# Minibinder design against a Bacillota NAD-dependent epimerase/dehydratase domain-containing protein

Target sequence: MKDDEFKVAVIRPPIVYGKNCRGNYPRLAKMALRLPIFSNIDNERSMIYIDNLSEFIRILINNSSSGLFFPQNKSYVNTTELVRLIAKVHGKEIKTTKLFNWCVSLGIKKSAMFRKVFGSLVYEKEMIGGPKSLMRDAHLDYEMILFDESIKCTEH

Starting binder sequence: MKFLLEIELPDPEDLGGPKRVRVARVYLSKKDLENGFKKIVSFVENRLGKKIDPSKFDEEDFEVIE

Here is the predicted structure of the unmutated complex.
Amino acid sequence: MKDDEFKVAVIRPPIVYGKNCRGNYPRLAKMALRLPIFSNIDNERSMIYIDNLSEFIRILINNSSSGLFFPQNKSYVNTTELVRLIAKVHGKEIKTTKLFNWCVSLGIKKSAMFRKVFGSLVYEKEMIGGPKSLMRDAHLDYEMILFDESIKCTEH
Amino acid sequence: MKFLLEIELPDPEDLGGPKRVRVARVYLSKKDLENGFKKIVSFVENRLGKKIDPSKFDEEDFEVIE
Repeated sequence: MKDDEFKVAVIRPPIVYGKNCRGNYPRLAKMALRLPIFSNIDNERSMIYIDNLSEFIRILINNSSSGLFFPQNKSYVNTTELVRLIAKVHGKEIKTTKLFNWCVSLGIKKSAMFRKVFGSLVYEKEMIGGPKSLMRDAHLDYEMILFDESIKCTEH
Repeated sequence: MKFLLEIELPDPEDLGGPKRVRVARVYLSKKDLENGFKKIVSFVENRLGKKIDPSKFDEEDFEVIE
């Protein structure tokens, strides 16, 4: 595919979030604002804030880097903590419970929709290009906005 | 030197699922690389940060390969 005079970079981020984004994030944001209680589930999801993705792209272009890249925020996101943080930014506290976690786990196994919302979705270990992998080149430190602040920016 | 940048994002209509859509495929020269970043970032932020509709990918701005 590539040679010395032609470089190719393919960027495959996880779910990108930011102000007025579409997809899973706004669905969770609705739950955060509508529900008084949320399941305290133990999951992990890869996500990236749009400004961090933009910084990653800037670095790639400036360095003429080539290859396949999976940029993401440094930390995986727990869905319950995401929902609590969104609610908190809007001045609301959501109570959490583990009482129904077995039902949530069963729903994840039986429903693609439930799995898309509540299941874990991370890149495989060897495919995750996170900050550690990219920091091998030192100049690829792209997480400008940490998770908590990114949610404030998205919800403001 | 020429540089091909491809950006594949999760399909926002797949609600956190594994489906992806290619939203950009941009051929850049070395000069374009030095100035093309702003165009690509502005395009991505406009498509992602305000409202993303996969059916409205603007093929006139990019060579889209699906």

All structures and binding effects described here came from computational models, and none should be taken as an experimental result.

## The binder's first strand and the loops after its helix

F57Y, in a binder loop, was predicted to be neutral. It added a hydroxyl to an aromatic ring, but the binder could not be placed reliably on the target with either residue, so there were no contacts to compare. The starting sequence remained the template, the best design so far and the basis for the next change.

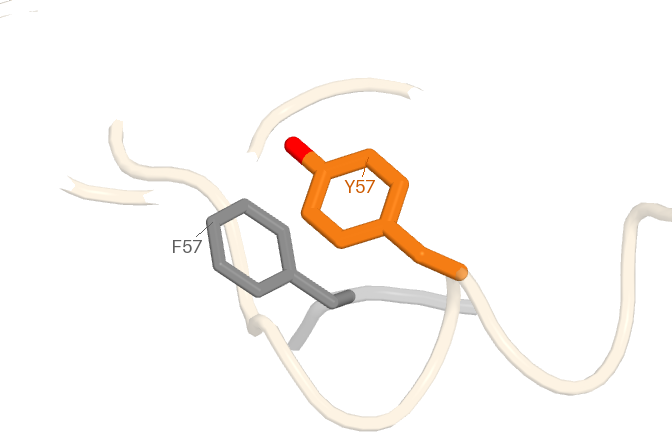
F57Y with the old binder laid onto the new pose, the old side chain gray and the new one orange; target residues, blue in the close-ups, are too distant to appear here. Each close-up shows one of several predicted models, with close polar atoms joined by dashes; the text counts only contacts that most of the models share.

Replacing a lysine in the binder's first strand, K2L, also made no difference to predicted binding. Trading a positive charge for a hydrophobic side chain left the binder's position unresolved, and the change was dropped.

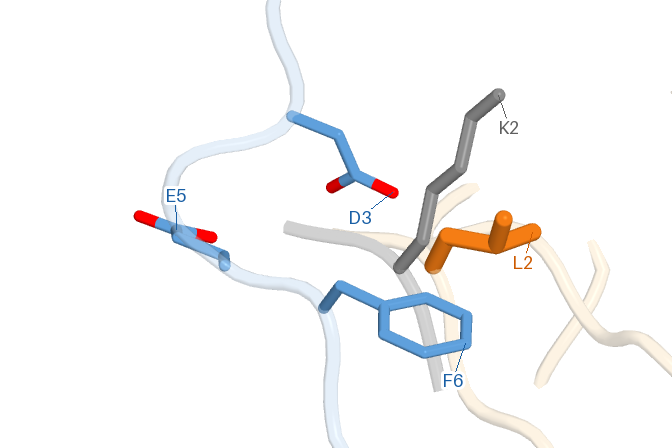
K2L, with target residues D3, E5 and F6.

The F3L/K50V/F57Y design was predicted to bind better and became the template. The binder now had a defined position. Its L3 lay against target K7 and I61, its V50 sat against target G18, C21 and I50, and its Y57 grazed target S54. Leucine and valine plausibly suited these largely nonpolar contacts. F57Y had done nothing alone, but the gain could not be assigned to any single change.

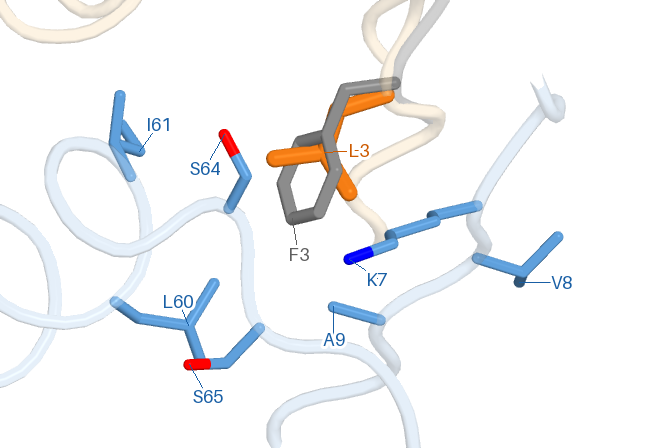
F3L, with target residues including K7, A9, I61 and S64.

## The binder's helix and the paired strands

G17D/L33K was computed to be favorable, and both changes were carried forward. In the binder's helix, L33 had touched only target I61. K33 kept that contact, reached target N62 and hydrogen-bonded to its backbone, as a long nonpolar stem with a polar tip can. In a binder loop, G17 had brushed target R45, K116 and L121, whereas D17 had no lasting contact. Binder Y57 also settled against target S54 and hydrogen-bonded to E55, although binder D14 lost a salt bridge to target K116. K33 offered the more visible explanation, but it was not tested alone.

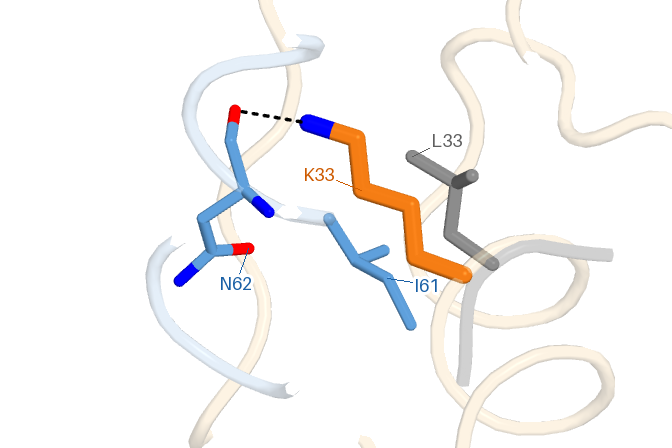
L33K, with target residues I61 and N62.

With L4Y/P12W/Y57E, the binder was predicted to bind far more weakly, and it no longer had a dependable position. In the template, binder L4 had paired its backbone with target K7 and A9 and rested against V8. Binder P12 had lain against target R22, and binder Y57 against target S54 and R58. Larger rings at positions 4 and 12 may not have fitted, and a glutamate at 57 may have been repelled by target E55. Any of these could have been responsible.

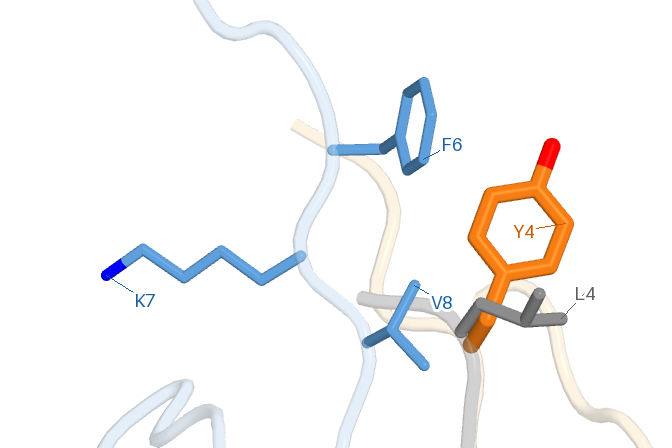
L4Y, with target residues F6, K7 and V8.

I7V/R47F left predicted binding about the same and was not kept. Binder I7 had contacted target I11 and P13, while the shorter valine only skimmed I11. At the end of the binder's helix, F47 made the same backbone hydrogen bond to target R22 as R47 had, a bond that needs no particular side chain. New contacts elsewhere, including binder P10 with target I15, may have offset the reduced packing.

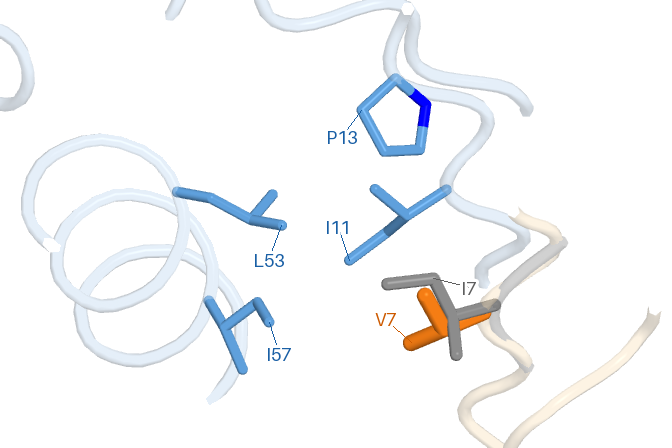
I7V, with target residues I11, P13, L53 and I57.

V50M was predicted to be deleterious. Binder V50 had fitted against target G18, C21 and I50. Methionine kept G18 and C21 and reached V16 and Y17, but gave up I50. The backbone pairing between binder L48 and target R22 also disappeared, suggesting that the longer side chain pushed this segment out of place.

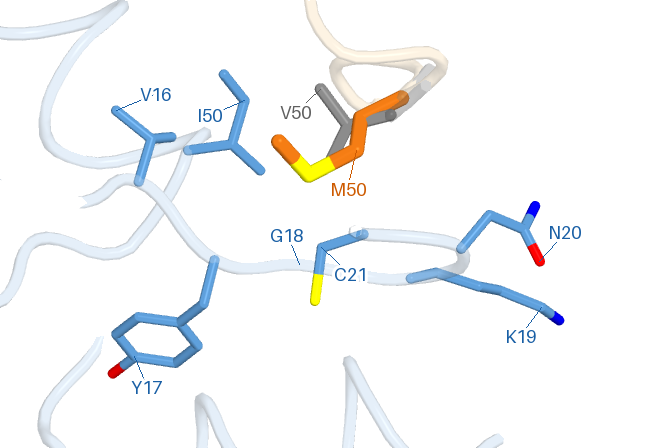
V50M, with target residues including V16, Y17, G18, C21 and I50.

Two changes in the binder's first strand, L5W/E8F, were computed to be strongly unfavorable, and the model could no longer place the binder with confidence. Binder L5 had nestled among target A9, I11 and I61. Binder E8 had lain against target V10 and R12, paired its backbone with I11 and formed a salt bridge to R12. Tryptophan may have been too bulky for the leucine's site, and phenylalanine could not replace the charge pair. The two effects were not separated.

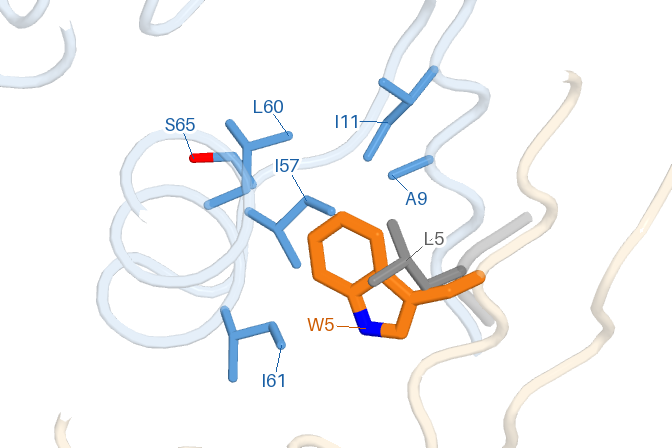
L5W, with target residues including A9, I11, I57 and I61.

On its own, E8Q was predicted to be neutral. Glutamine kept the contacts with target V10 and R12 and the backbone pairing with I11, and a hydrogen bond to R12 replaced the salt bridge. A polar side chain of similar size therefore seemed sufficient, even without the charge. The template retained E8.

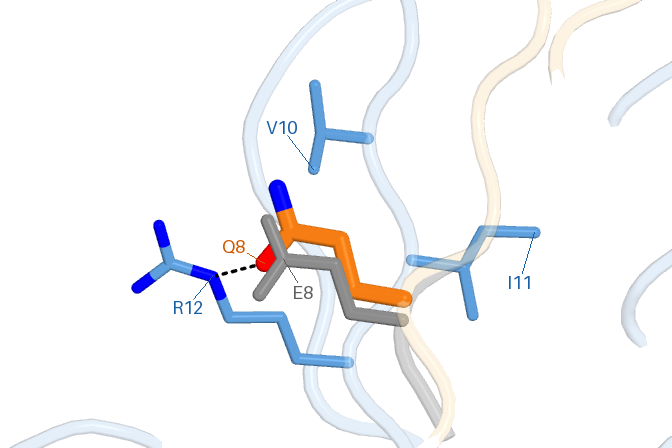
E8Q, with target residues V10, I11 and R12.

## Contacts with the target's 50–62 helix and 16–22 loop

The K33D/L48I design was predicted to bind worse. The short D33 made only marginal contact with target I61 and lost both of the lysine's interactions with N62. Binder I48 kept the leucine's contact with target V16 and its backbone pairing with R22, and added target I50. However, binder V50 came away from target G18 and C21. Either the lost reach at 33 or a shift around 48 could have explained the result.

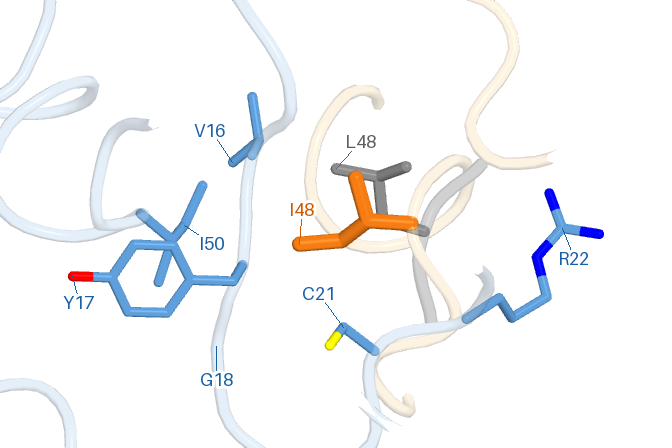
L48I, with target residues including V16, C21, R22 and I50.

Reversing an earlier change, Y57F, was computed to be unfavorable. Binder Y57 had rested against target S54 and R58 and hydrogen-bonded to E55, whereas phenylalanine only brushed R58. The hydroxyl probably helped seat the ring on this polar part of the helix, although the E55 bond had also vanished with E8Q at no evident cost. A difference that had been invisible in the starting binder mattered once the binder had a defined position.

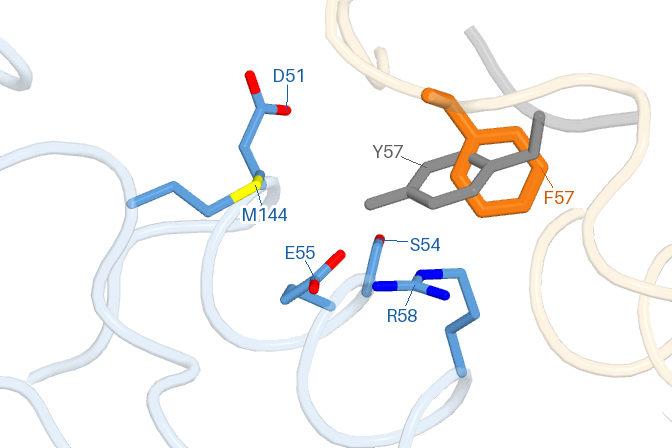
Y57F, with target residues including S54, E55 and R58.

M1Y/G36W was predicted to bind much worse. Binder M1 had been only loosely near target D3 and E5, while Y1 lay against E5 and S64 and hydrogen-bonded to S64. In the binder's helix, W36 contacted target I61, which G36 had hardly reached. Despite these gains, binder I7 lost target P13, and binder Y57 lost target S54 and E55. The added bulk may have displaced the binder, though the contacts did not fully explain so large a drop.

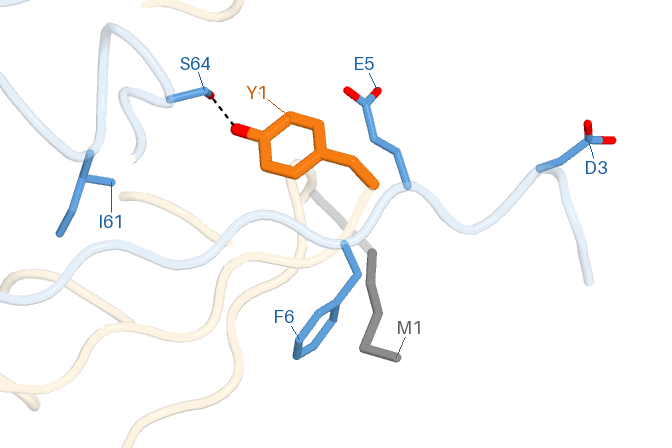
M1Y, with target residues including D3, E5 and S64.

For L3Y/K33Q/K51R, the prediction was weaker binding. Binder L3 had touched target K7 and S64. Tyrosine added A9, I61 and S65 and hydrogen-bonded to the backbones of L60 and S65. Binder Q33 lost target N62 and bonded to the I61 backbone instead, and binder R51 lost the faint contact that K51 had made with target K19. Farther away, binder I52 lost target I50, and Y57 again lost S54 and E55. The new local contacts apparently did not compensate for a looser fit along the target helix.

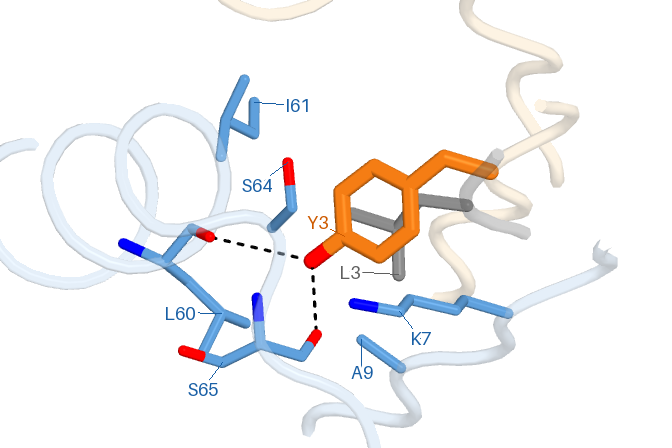
L3Y, with target residues including K7, L60, I61 and S65.

## The binder's N-terminus and the end of its helix

K2R/L48T was predicted to be beneficial and became the template. Binder K2 had paired its backbone with target K7. R2 kept this pairing, extended it to E5 and lay against F6, a ring that suits arginine's flat, charged end. The smaller, more polar T48 preserved the leucine's contacts with target V16 and R22. Binder Y57 lost its hydrogen bond to target E55. The new contacts pointed toward R2, but a contribution from T48 could not be excluded.

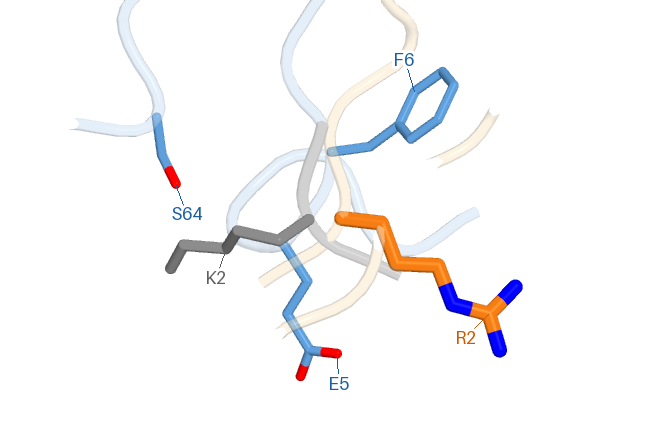
K2R, with target residues E5, F6 and S64.

L3K/E13D had no clear effect on predicted binding and was not adopted. Binder K3 kept the leucine's contact with target K7 and lost V8, while gaining hydrogen bonds to N63 and to the backbones of L60, N63 and S65. Binder D13 retained the glutamate's salt bridge to target R27 and hydrogen-bonded to the G23 backbone, but lost the backbone bond to K116. Binder K33 also lost its bond to target N62. Gains and losses may have roughly cancelled.

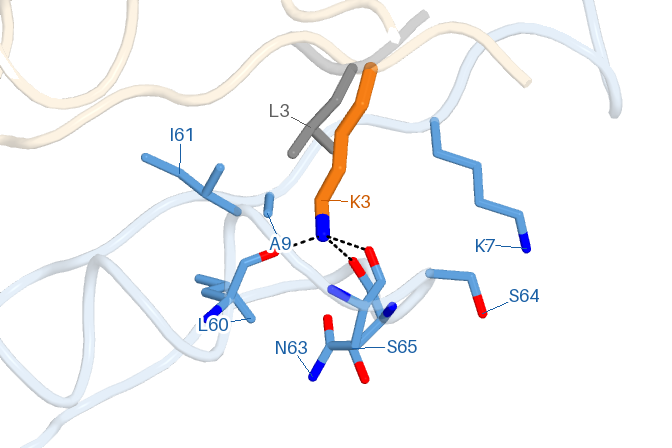
L3K, with target residues including K7, L60, N63 and S65.

With V50A, the binder was predicted to bind more tightly, and the change was kept. Alanine contacted the same target residues as valine had: G18, C21 and I50. Binder K51 now paired its backbone with target K19, and binder V44 reached target I50. The smaller side chain probably let this segment approach more closely, consistent with the penalty for methionine.

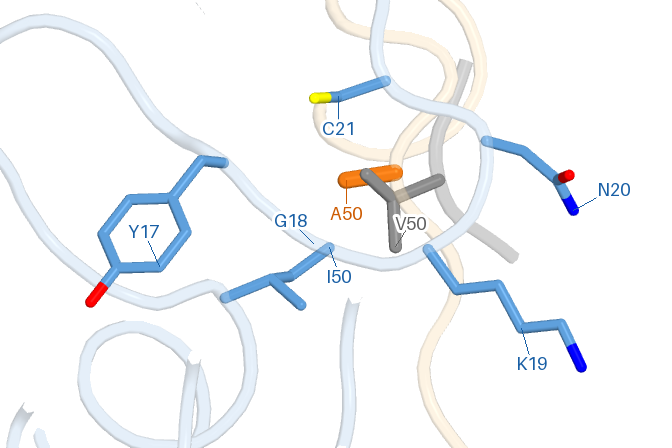
V50A, with target residues including G18, K19, C21 and I50.

## What the predictions favor for this target

The best design carried K2R/F3L/G17D/L33K/L48T/K50A/F57Y. It had a confidently modelled interface and was predicted to bind far better than the starting binder.

Final binder sequence: MRLLLEIELPDPEDLGDPKRVRVARVYLSKKDKENGFKKIVSFVENRTGAKIDPSKYDEEDFEVIE

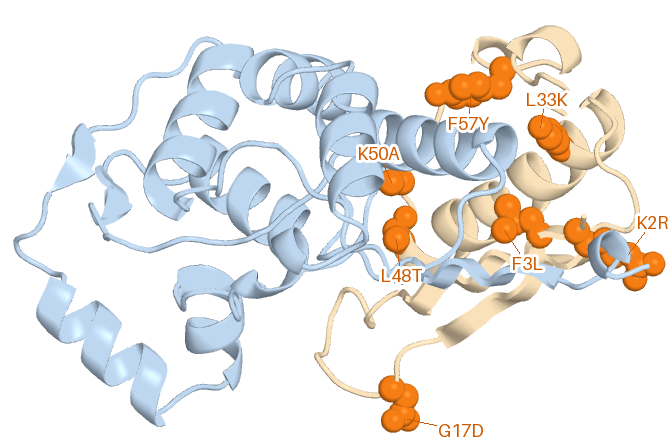
The whole final complex, with the target pale blue, the binder pale orange and side chains that differ from the start as orange spheres.

The predictions favored a binder strand, residues 2–8, paired with target K7–I11. Medium-sized aliphatic side chains suited this strand, notably L4 beside target V8 and L5 among target A9, I11 and I61. Position 8 accepted glutamate or glutamine opposite target R12, and either acid at position 13 paired with target R27. The best design also had R2 against target F6.

Along the target's helix, the models placed binder F37, I40 and V44 in hydrophobic contacts spanning target I50 to I61. They favored tyrosine over phenylalanine at binder position 57, beside target S54, E55 and R58. Lysine at binder position 33 reached target N62, and both designs that shortened it were predicted to bind worse, although each carried other changes.

At the target's 16–22 loop, the predictions favored a close backbone approach, with binder residues 46–48 bonded to target R22 and binder K51 to target K19. Binder position 50 called for a small side chain, with alanine ahead of valine and valine ahead of methionine.

The main thing to avoid appeared to be added bulk at close contacts. Every design with a large predicted loss introduced a tryptophan together with another aromatic residue, and extra local contacts were a poor guide when the rest of the interface loosened.